# Mutational analysis of a minibinder against a YCII-related domain-containing protein

The target was a YCII-related domain-containing protein, possibly a single domain of it.

Target sequence: MRVMVMVKATPSSEAGAMPDGQLLADMGRYNEELVKAGVMLAGEGLHPSSRGVRVRFSGSTRTVTDGPFTETHELVAGFWLWQVRSMEEAIEWVRRCPNPMPEDSEIEIRPVFEAEDFGPEFTPELREQEERLRQTLASRG

The starting design was a helical minibinder of 64 residues.

Starting sequence: SFSIFYAFFLFQKMVRAGARGNEEAFQLYKRILKKDFPGLSEEQVEDIERYAREIAEEYKEYYQ

The predicted pose of the binder on its target:
Amino acid sequence: MRVMVMVKATPSSEAGAMPDGQLLADMGRYNEELVKAGVMLAGEGLHPSSRGVRVRFSGSTRTVTDGPFTETHELVAGFWLWQVRSMEEAIEWVRRCPNPMPEDSEIEIRPVFEAEDFGPEFTPELREQEERLRQTLASRG
Amino acid sequence: SFSIFYAFFLFQKMVRAGARGNEEAFQLYKRILKKDFPGLSEEQVEDIERYAREIAEEYKEYYQ
């Protein structure tokens, strides 16, 4: 199964806080273990929400709002996409993660939809079309 | 300003370059780190480089 692993923002990450060398090393070793185990499919850091934009959809209206945004614990500072056997495995990997922030922080794990989660309307033909699309998009990266 | 997580993945690129023996790429990622995080002291950059080379040595067999 695939899971989206979201590191929630903190006041430090929203301020663009500088990393220290020990934090880089601890997270570096952790990331290498994820790669070695074949768990890490992708991982990226995000800019603080001050660099972000929201577009609100309301009927025919599209309203653009520049960051920063409130509700810091609902914002994402970084993420991974993992291939794991179960949610229990994902939780164990997260338990082993060094705290990625210089303060109390939180990581959210959410399952990604798989072909099996779509009802009988997701035919073998549609599954094959989706697989060809994923391969095409991956070859561009 | 850049996120802490950008630093983690930039550091991972330094480690991988070191593990592959690609000194040119290693120095490139070090220069990018200094440019994107200008508040790092010379001592902090040296510590980061030392950590990256240590971890590169620990994981080098996975990149050969």

The site comprised the target helix spanning Gly21 to Lys36, the preceding segment around Met18 and Pro19, strand residues including Gly45 and Ala77, and a loop bearing Pro100 and Met101. All structures were computed, and each effect reflects a model's scoring of the interface, not a measurement. Mutations refer to the binder, and each step was made on, and compared with, the running best.

Step 1. A7I left predicted binding essentially unchanged and was not retained. Ala7 lay against target Pro19, and isoleucine also reached Met18 and Leu24. The branched side chain was accommodated, but its extra nonpolar contact brought no evident benefit.

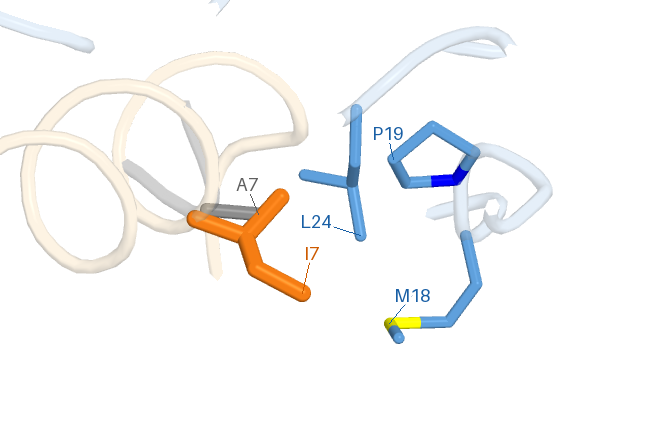
A7I beside target Met18, Pro19 and Leu24, with the old side chain gray, the new one orange and target residues blue. Each close-up shows one of several predicted models, with close polar atoms joined by dashes; the text goes by what most predictions agree on, which may be fewer bonds.

Step 2. F5M was predicted to bind more tightly and became the running best. Phe5, in the binder's first helix, had contacted target Val7, Gly45, Gly78, Trp80 and Pro100. Methionine kept Val7 and Gly78, added Ala77 and gave up the rest. A flexible, unbranched chain may have fitted these strands better than a rigid ring.

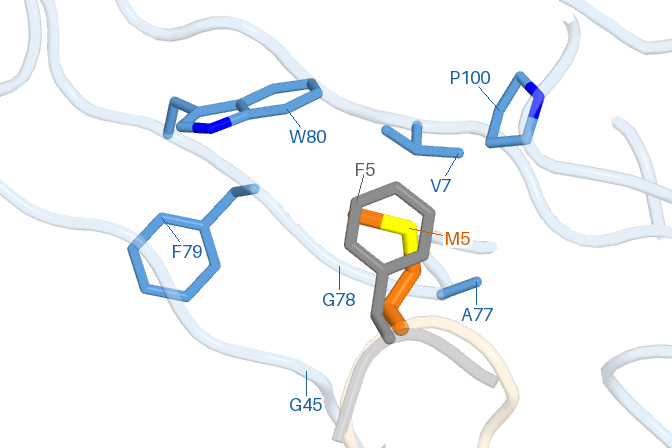
F5M with target Val7, Gly45, Ala77, Gly78, Trp80 and Pro100.

Step 3. A7Y+L40F was inferior by the score and was discarded. Position 7 still touched target Met18 and Pro19, and position 40 still touched Met18. Two aromatic rings thus found no new partners and may have crowded this loop, although neither was tested alone.

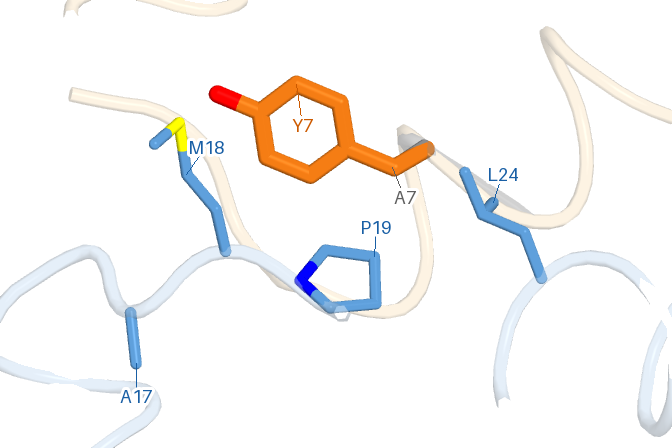
A7Y near target Ala17, Met18, Pro19 and Leu24.

Step 4. F8W was expected to reduce affinity, so Phe8 stayed. Tryptophan kept target Met27 and Pro100, hydrogen-bonded to the Met27 backbone and reached Asn31 and Trp80, but it left Pro19, Leu23 and Leu24. The new contacts apparently did not compensate for the lost hydrophobic packing.

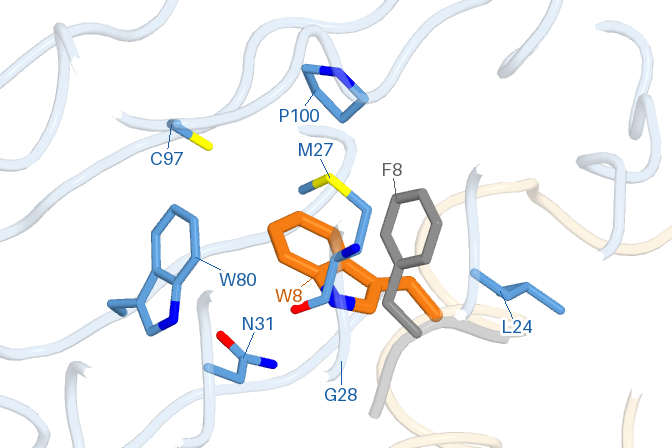
F8W among target Leu24, Met27, Asn31, Trp80 and Pro100.

Step 5. With F37Y+Y51K, computed binding went up, and both mutations were carried forward. Binder loop position 37 remained on target Met18, while position 51, in the third helix, remained on Gly21 and Ala25. Lysine can pack through its methylene groups and might also suit the nearby acidic target Asp20, but the unchanged contacts did not explain the gain.

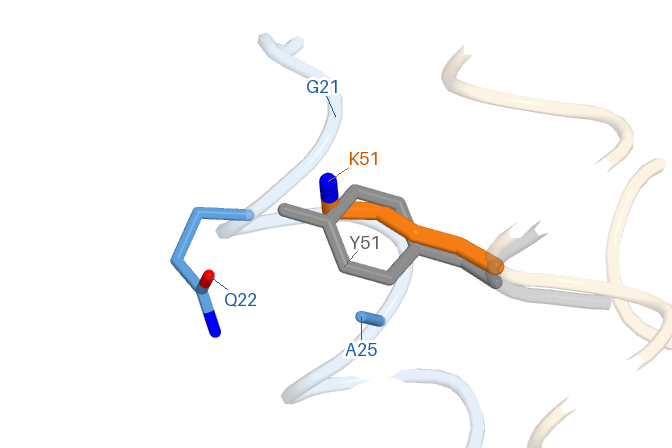
Y51K facing target Gly21, Gln22 and Ala25.

Step 6. S1T+F11W was far less likely to bind, by the model, and was dropped. The binder's first residue exchanged a backbone hydrogen bond with target His47 for contact with Pro48. Trp11 met the same target residues as Phe11 (Leu24, Ala25 and Gly28), while contacts shifted around Glu32. The larger ring may have displaced the first helix, but its effect could not be separated from that of S1T.

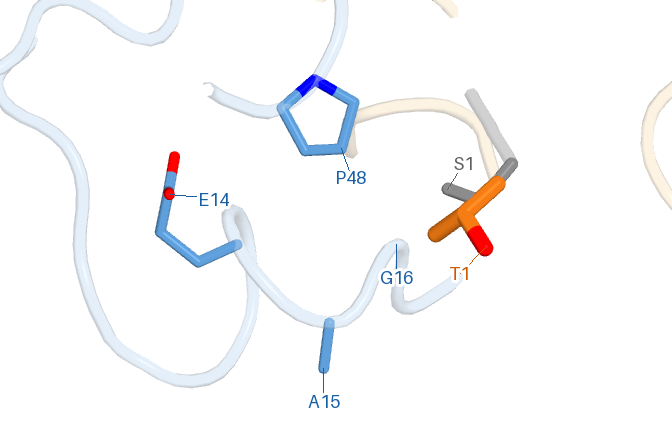
S1T near target Glu14, Ala15, Gly16 and Pro48.

Step 7. L28A scored about level with the running best and was not adopted. Neither side chain at this position in the binder's second helix made lasting contact with the target. Elsewhere, binder Tyr62 lost its hydrogen bond to target Lys36 and picked up Val35, with no clear net effect.

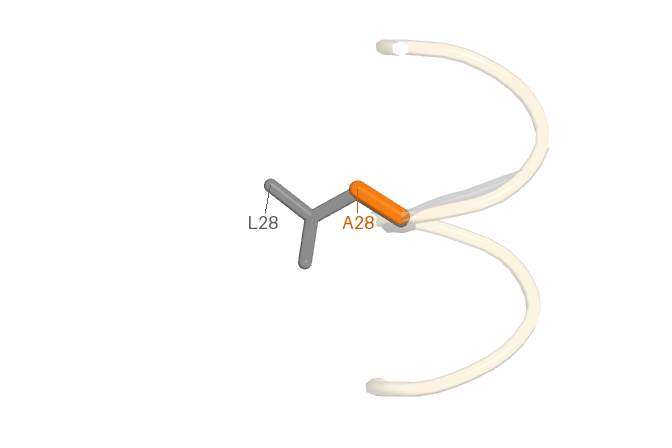
L28A, with no target residue close enough to be drawn.

Step 8. F11A was predicted to bind much more weakly and was rejected. Alanine retained target Leu24 but could not reach Ala25 or Gly28. Such small residues leave a flat patch on a helix, which the phenyl ring probably served to cover. This single mutation showed that Phe11 mattered to the modelled interface.

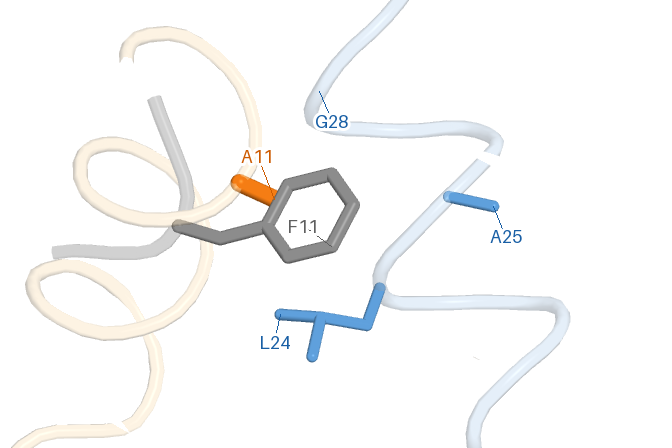
F11A opposite target Leu24, Ala25 and Gly28.

Step 9. Q12L+Y59F lowered computed binding and was set aside. Leu12 kept the glutamine's contacts with target Asn31 and Met40 and added Glu32. Phe59 gained Arg29 but lacked the hydroxyl that had bonded to Glu33, and binder Tyr62 lost its bond to Lys36. Removing polar groups beside this charged surface was a plausible cost.

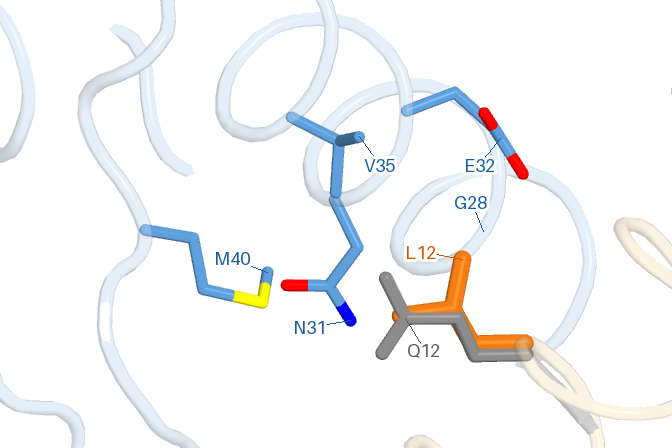
Q12L beside target Asn31, Glu32, Val35 and Met40.

Step 10. F2Y+F9V+Y62L was expected to enhance affinity and became the running best. Position 2 moved from target His47 to a backbone-to-backbone hydrogen bond with Ala17. Val9 only grazed Gly45, whereas Phe9 had covered Gly43, Glu44 and Trp80. Leu62 gave up the hydrogen bond to Lys36 but nestled against Glu32, Val35 and Lys36, and binder Arg16 formed a salt bridge with Glu32. The binder appeared to have settled differently, and no single mutation could be credited.

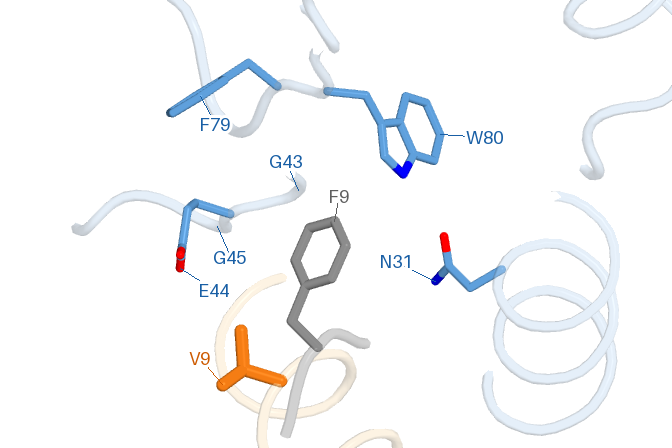
F9V near target Gly43, Glu44, Gly45 and Trp80.

Step 11. F8Y+Y37F+E61D made no appreciable difference to the score and was not kept. Tyr8 preserved the packing against target Leu23, Leu24, Met27 and Pro100 and added a hydrogen bond to the Pro100 backbone. Phe37 left Pro19 and only brushed Ala17, while position 61 stayed clear of the target. Tyrosine seemed tolerable at position 8, though opposing effects may have cancelled.

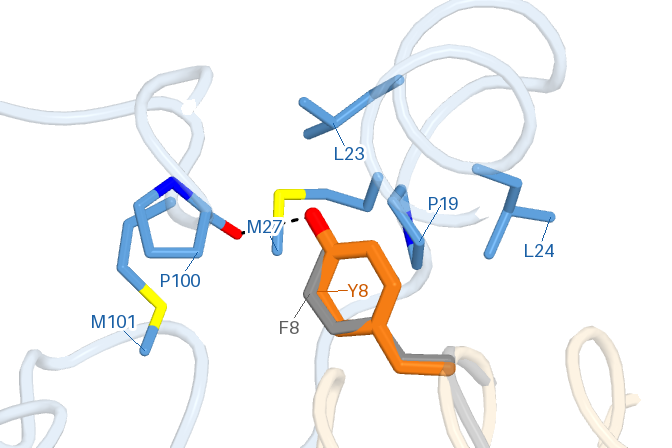
F8Y among target Leu23, Leu24, Met27 and Pro100.

Step 12. A7L+L40F was less likely to bind, by the model, and was discarded. Leu7 added target Leu24 to its Pro19 contact, while Phe40 kept Met18 but lost Pro19. L40F had also featured in the decline at step 3, and isoleucine alone had been tolerated at position 7. This cast suspicion on Phe40 without isolating it.

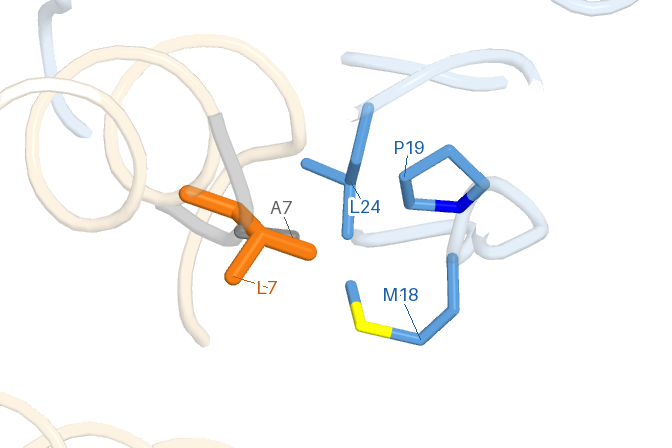
A7L beside target Met18, Pro19 and Leu24.

Step 13. Computed binding fell sharply with M5Y+R16A+E58S, and none of these mutations was retained. Tyr5 spread from target Ala77 to Val7, Gly45, Gly78, Pro100 and Met101. Ala16 and Ser58 no longer reached the target, abolishing the salt bridges to Glu32 and Arg29, respectively. Both the lost charge pairs and the return of a ring at position 5, disfavored in step 2, could have contributed.

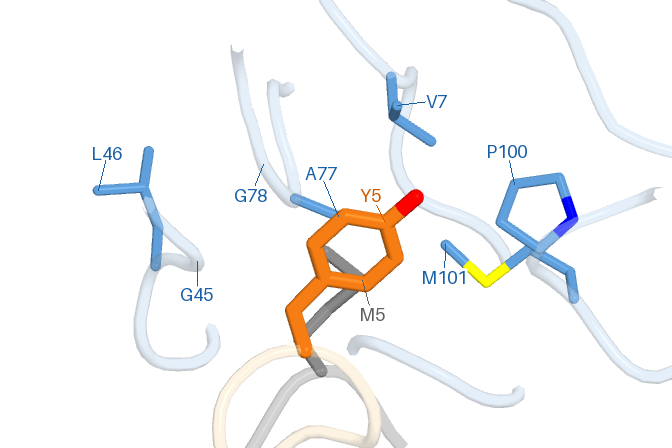
M5Y with target Val7, Gly45, Ala77, Gly78, Pro100 and Met101.

Step 14. I4M was predicted to bind more weakly, so Ile4 remained. Methionine kept target Ser13, Pro19 and Met101 and extended to Ser12, Ala17 and Pro102. The wider reach did not account for the decline; compact isoleucine may have fitted more snugly or lost less freedom on binding.

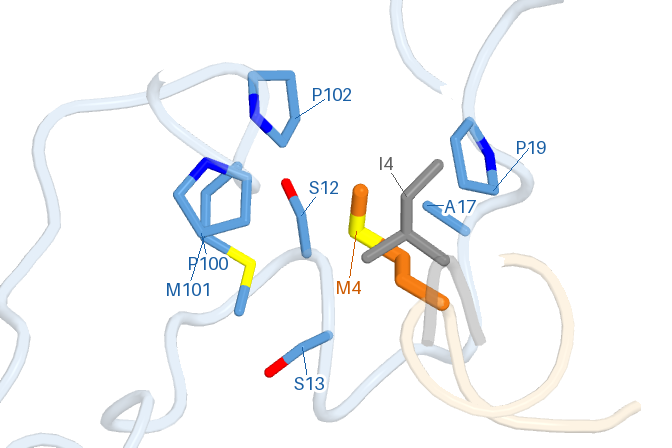
I4M among target Ser12, Ser13, Ala17, Pro19, Met101 and Pro102.

Step 15. R16K+I48A+E58F was inferior by the score and was not adopted. Lys16 kept the positive charge but scarcely reached target Glu32, Ala48 nearly lost touch with Leu24, and Phe58 offered no replacement for the salt bridge to Arg29. As in step 13, a decline accompanied the loss of both bridges, though here reduced hydrophobic packing was another possible cause.

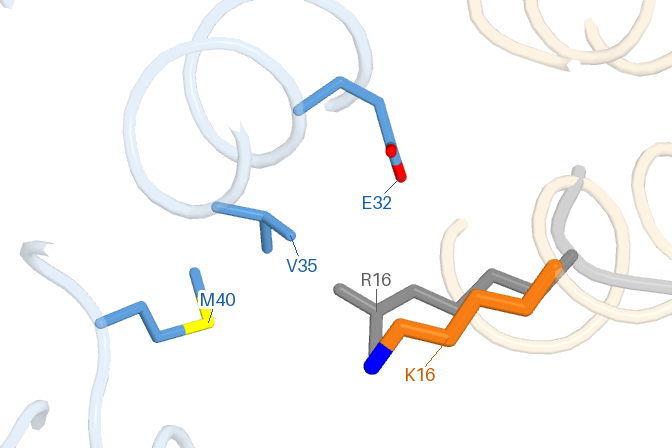
R16K near target Glu32, Val35 and Met40.

Step 16. G39Y was expected to reduce affinity and was dropped. Gly39 had lightly touched target Met18, whereas tyrosine found no stable partner. The contacts explained little, but glycine permits unusual backbone angles and may have helped shape the binder loop bearing Tyr37 and Leu40.

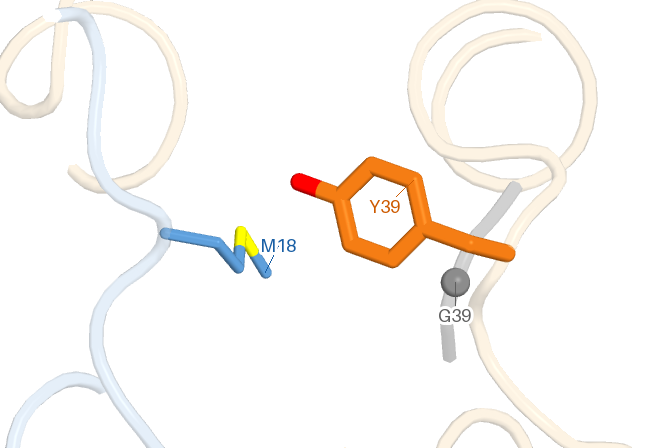
G39Y near target Met18.

Step 17. With S3A, computed binding went down, and serine was kept. Ser3 had rested against target Ser13, whereas alanine lay against His47 and Pro48. Serine just before a helix often caps it, so losing the hydroxyl may have loosened the start of the binder's first helix.

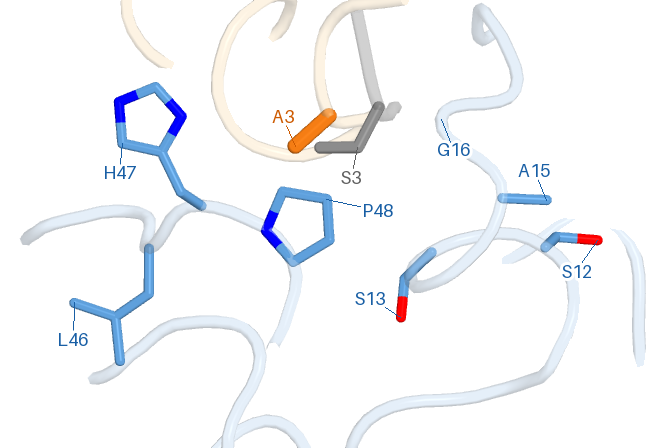
S3A near target Ser13, His47 and Pro48.

Step 18. Q44Y+D47E was predicted to bind far more weakly and was rejected. Gln44, in the third helix, had stayed off the target, but tyrosine contacted Met18 and Asp20 and hydrogen-bonded to the Pro19 backbone. Glu47, like Asp47, made only glancing contact near target Gly21, and binder Lys51 lost Gln22. The added bulk may have disturbed the fit, but the contacts did not explain so large a decline.

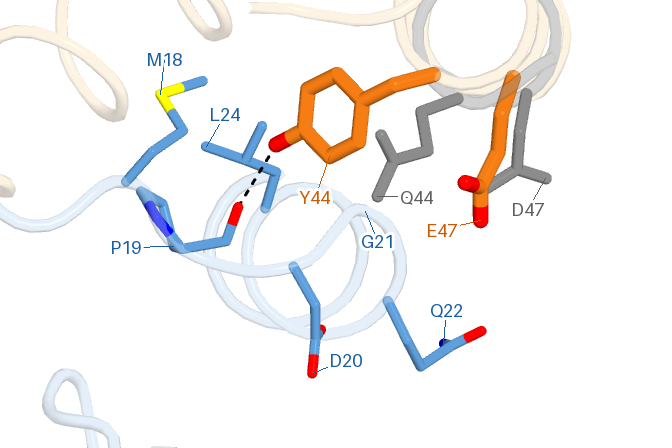
Q44Y+D47E alongside target Met18, Pro19, Asp20, Gly21 and Gln22.

The best design overall came from step 10 and carried F2Y+F5M+F9V+F37Y+Y51K+Y62L. It was far superior to the starting design by the score, and its interface was predicted with confidence.

Final sequence: SYSIMYAFVLFQKMVRAGARGNEEAFQLYKRILKKDYPGLSEEQVEDIERKAREIAEEYKELYQ

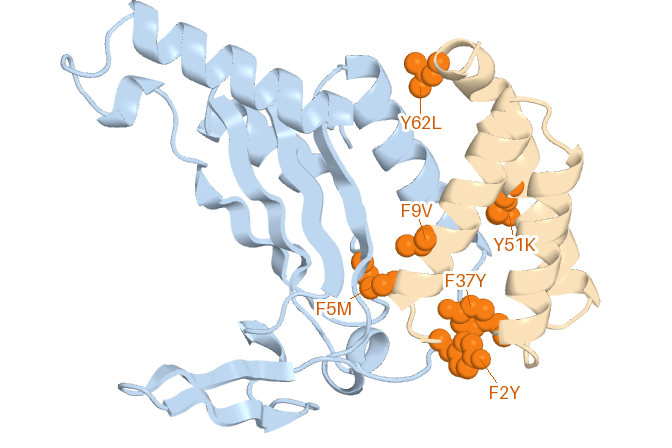
The final complex, with the target pale blue, the binder pale orange and side chains that differ from the start as orange spheres.

The predictions favored a binder with a closely fitted hydrophobic first helix: Phe11 over target Leu24, Ala25 and Gly28, a phenyl-sized ring at position 8 against Leu23, Leu24, Met27 and Pro100, compact Ile4 near Pro19 and Met101, and flexible Met5 at Ala77. Ser3 and Gly39 were preferred in the binder's loops. Evidence from combined mutations, and therefore less certain, favored polar partners for the charged part of the target helix: Arg16 for target Glu32, Glu58 for Arg29 and Tyr59 for Glu33. Nonpolar Leu40 and Ile48 covered target Met18, Pro19 and Leu24, and Leu62 met Val35.

The predictions argued against alanine at binder position 11, tryptophan at position 8, removal of the salt bridges, and added aromatic bulk near target Met18 and Pro19. Additional contacts alone were a poor guide to predicted affinity.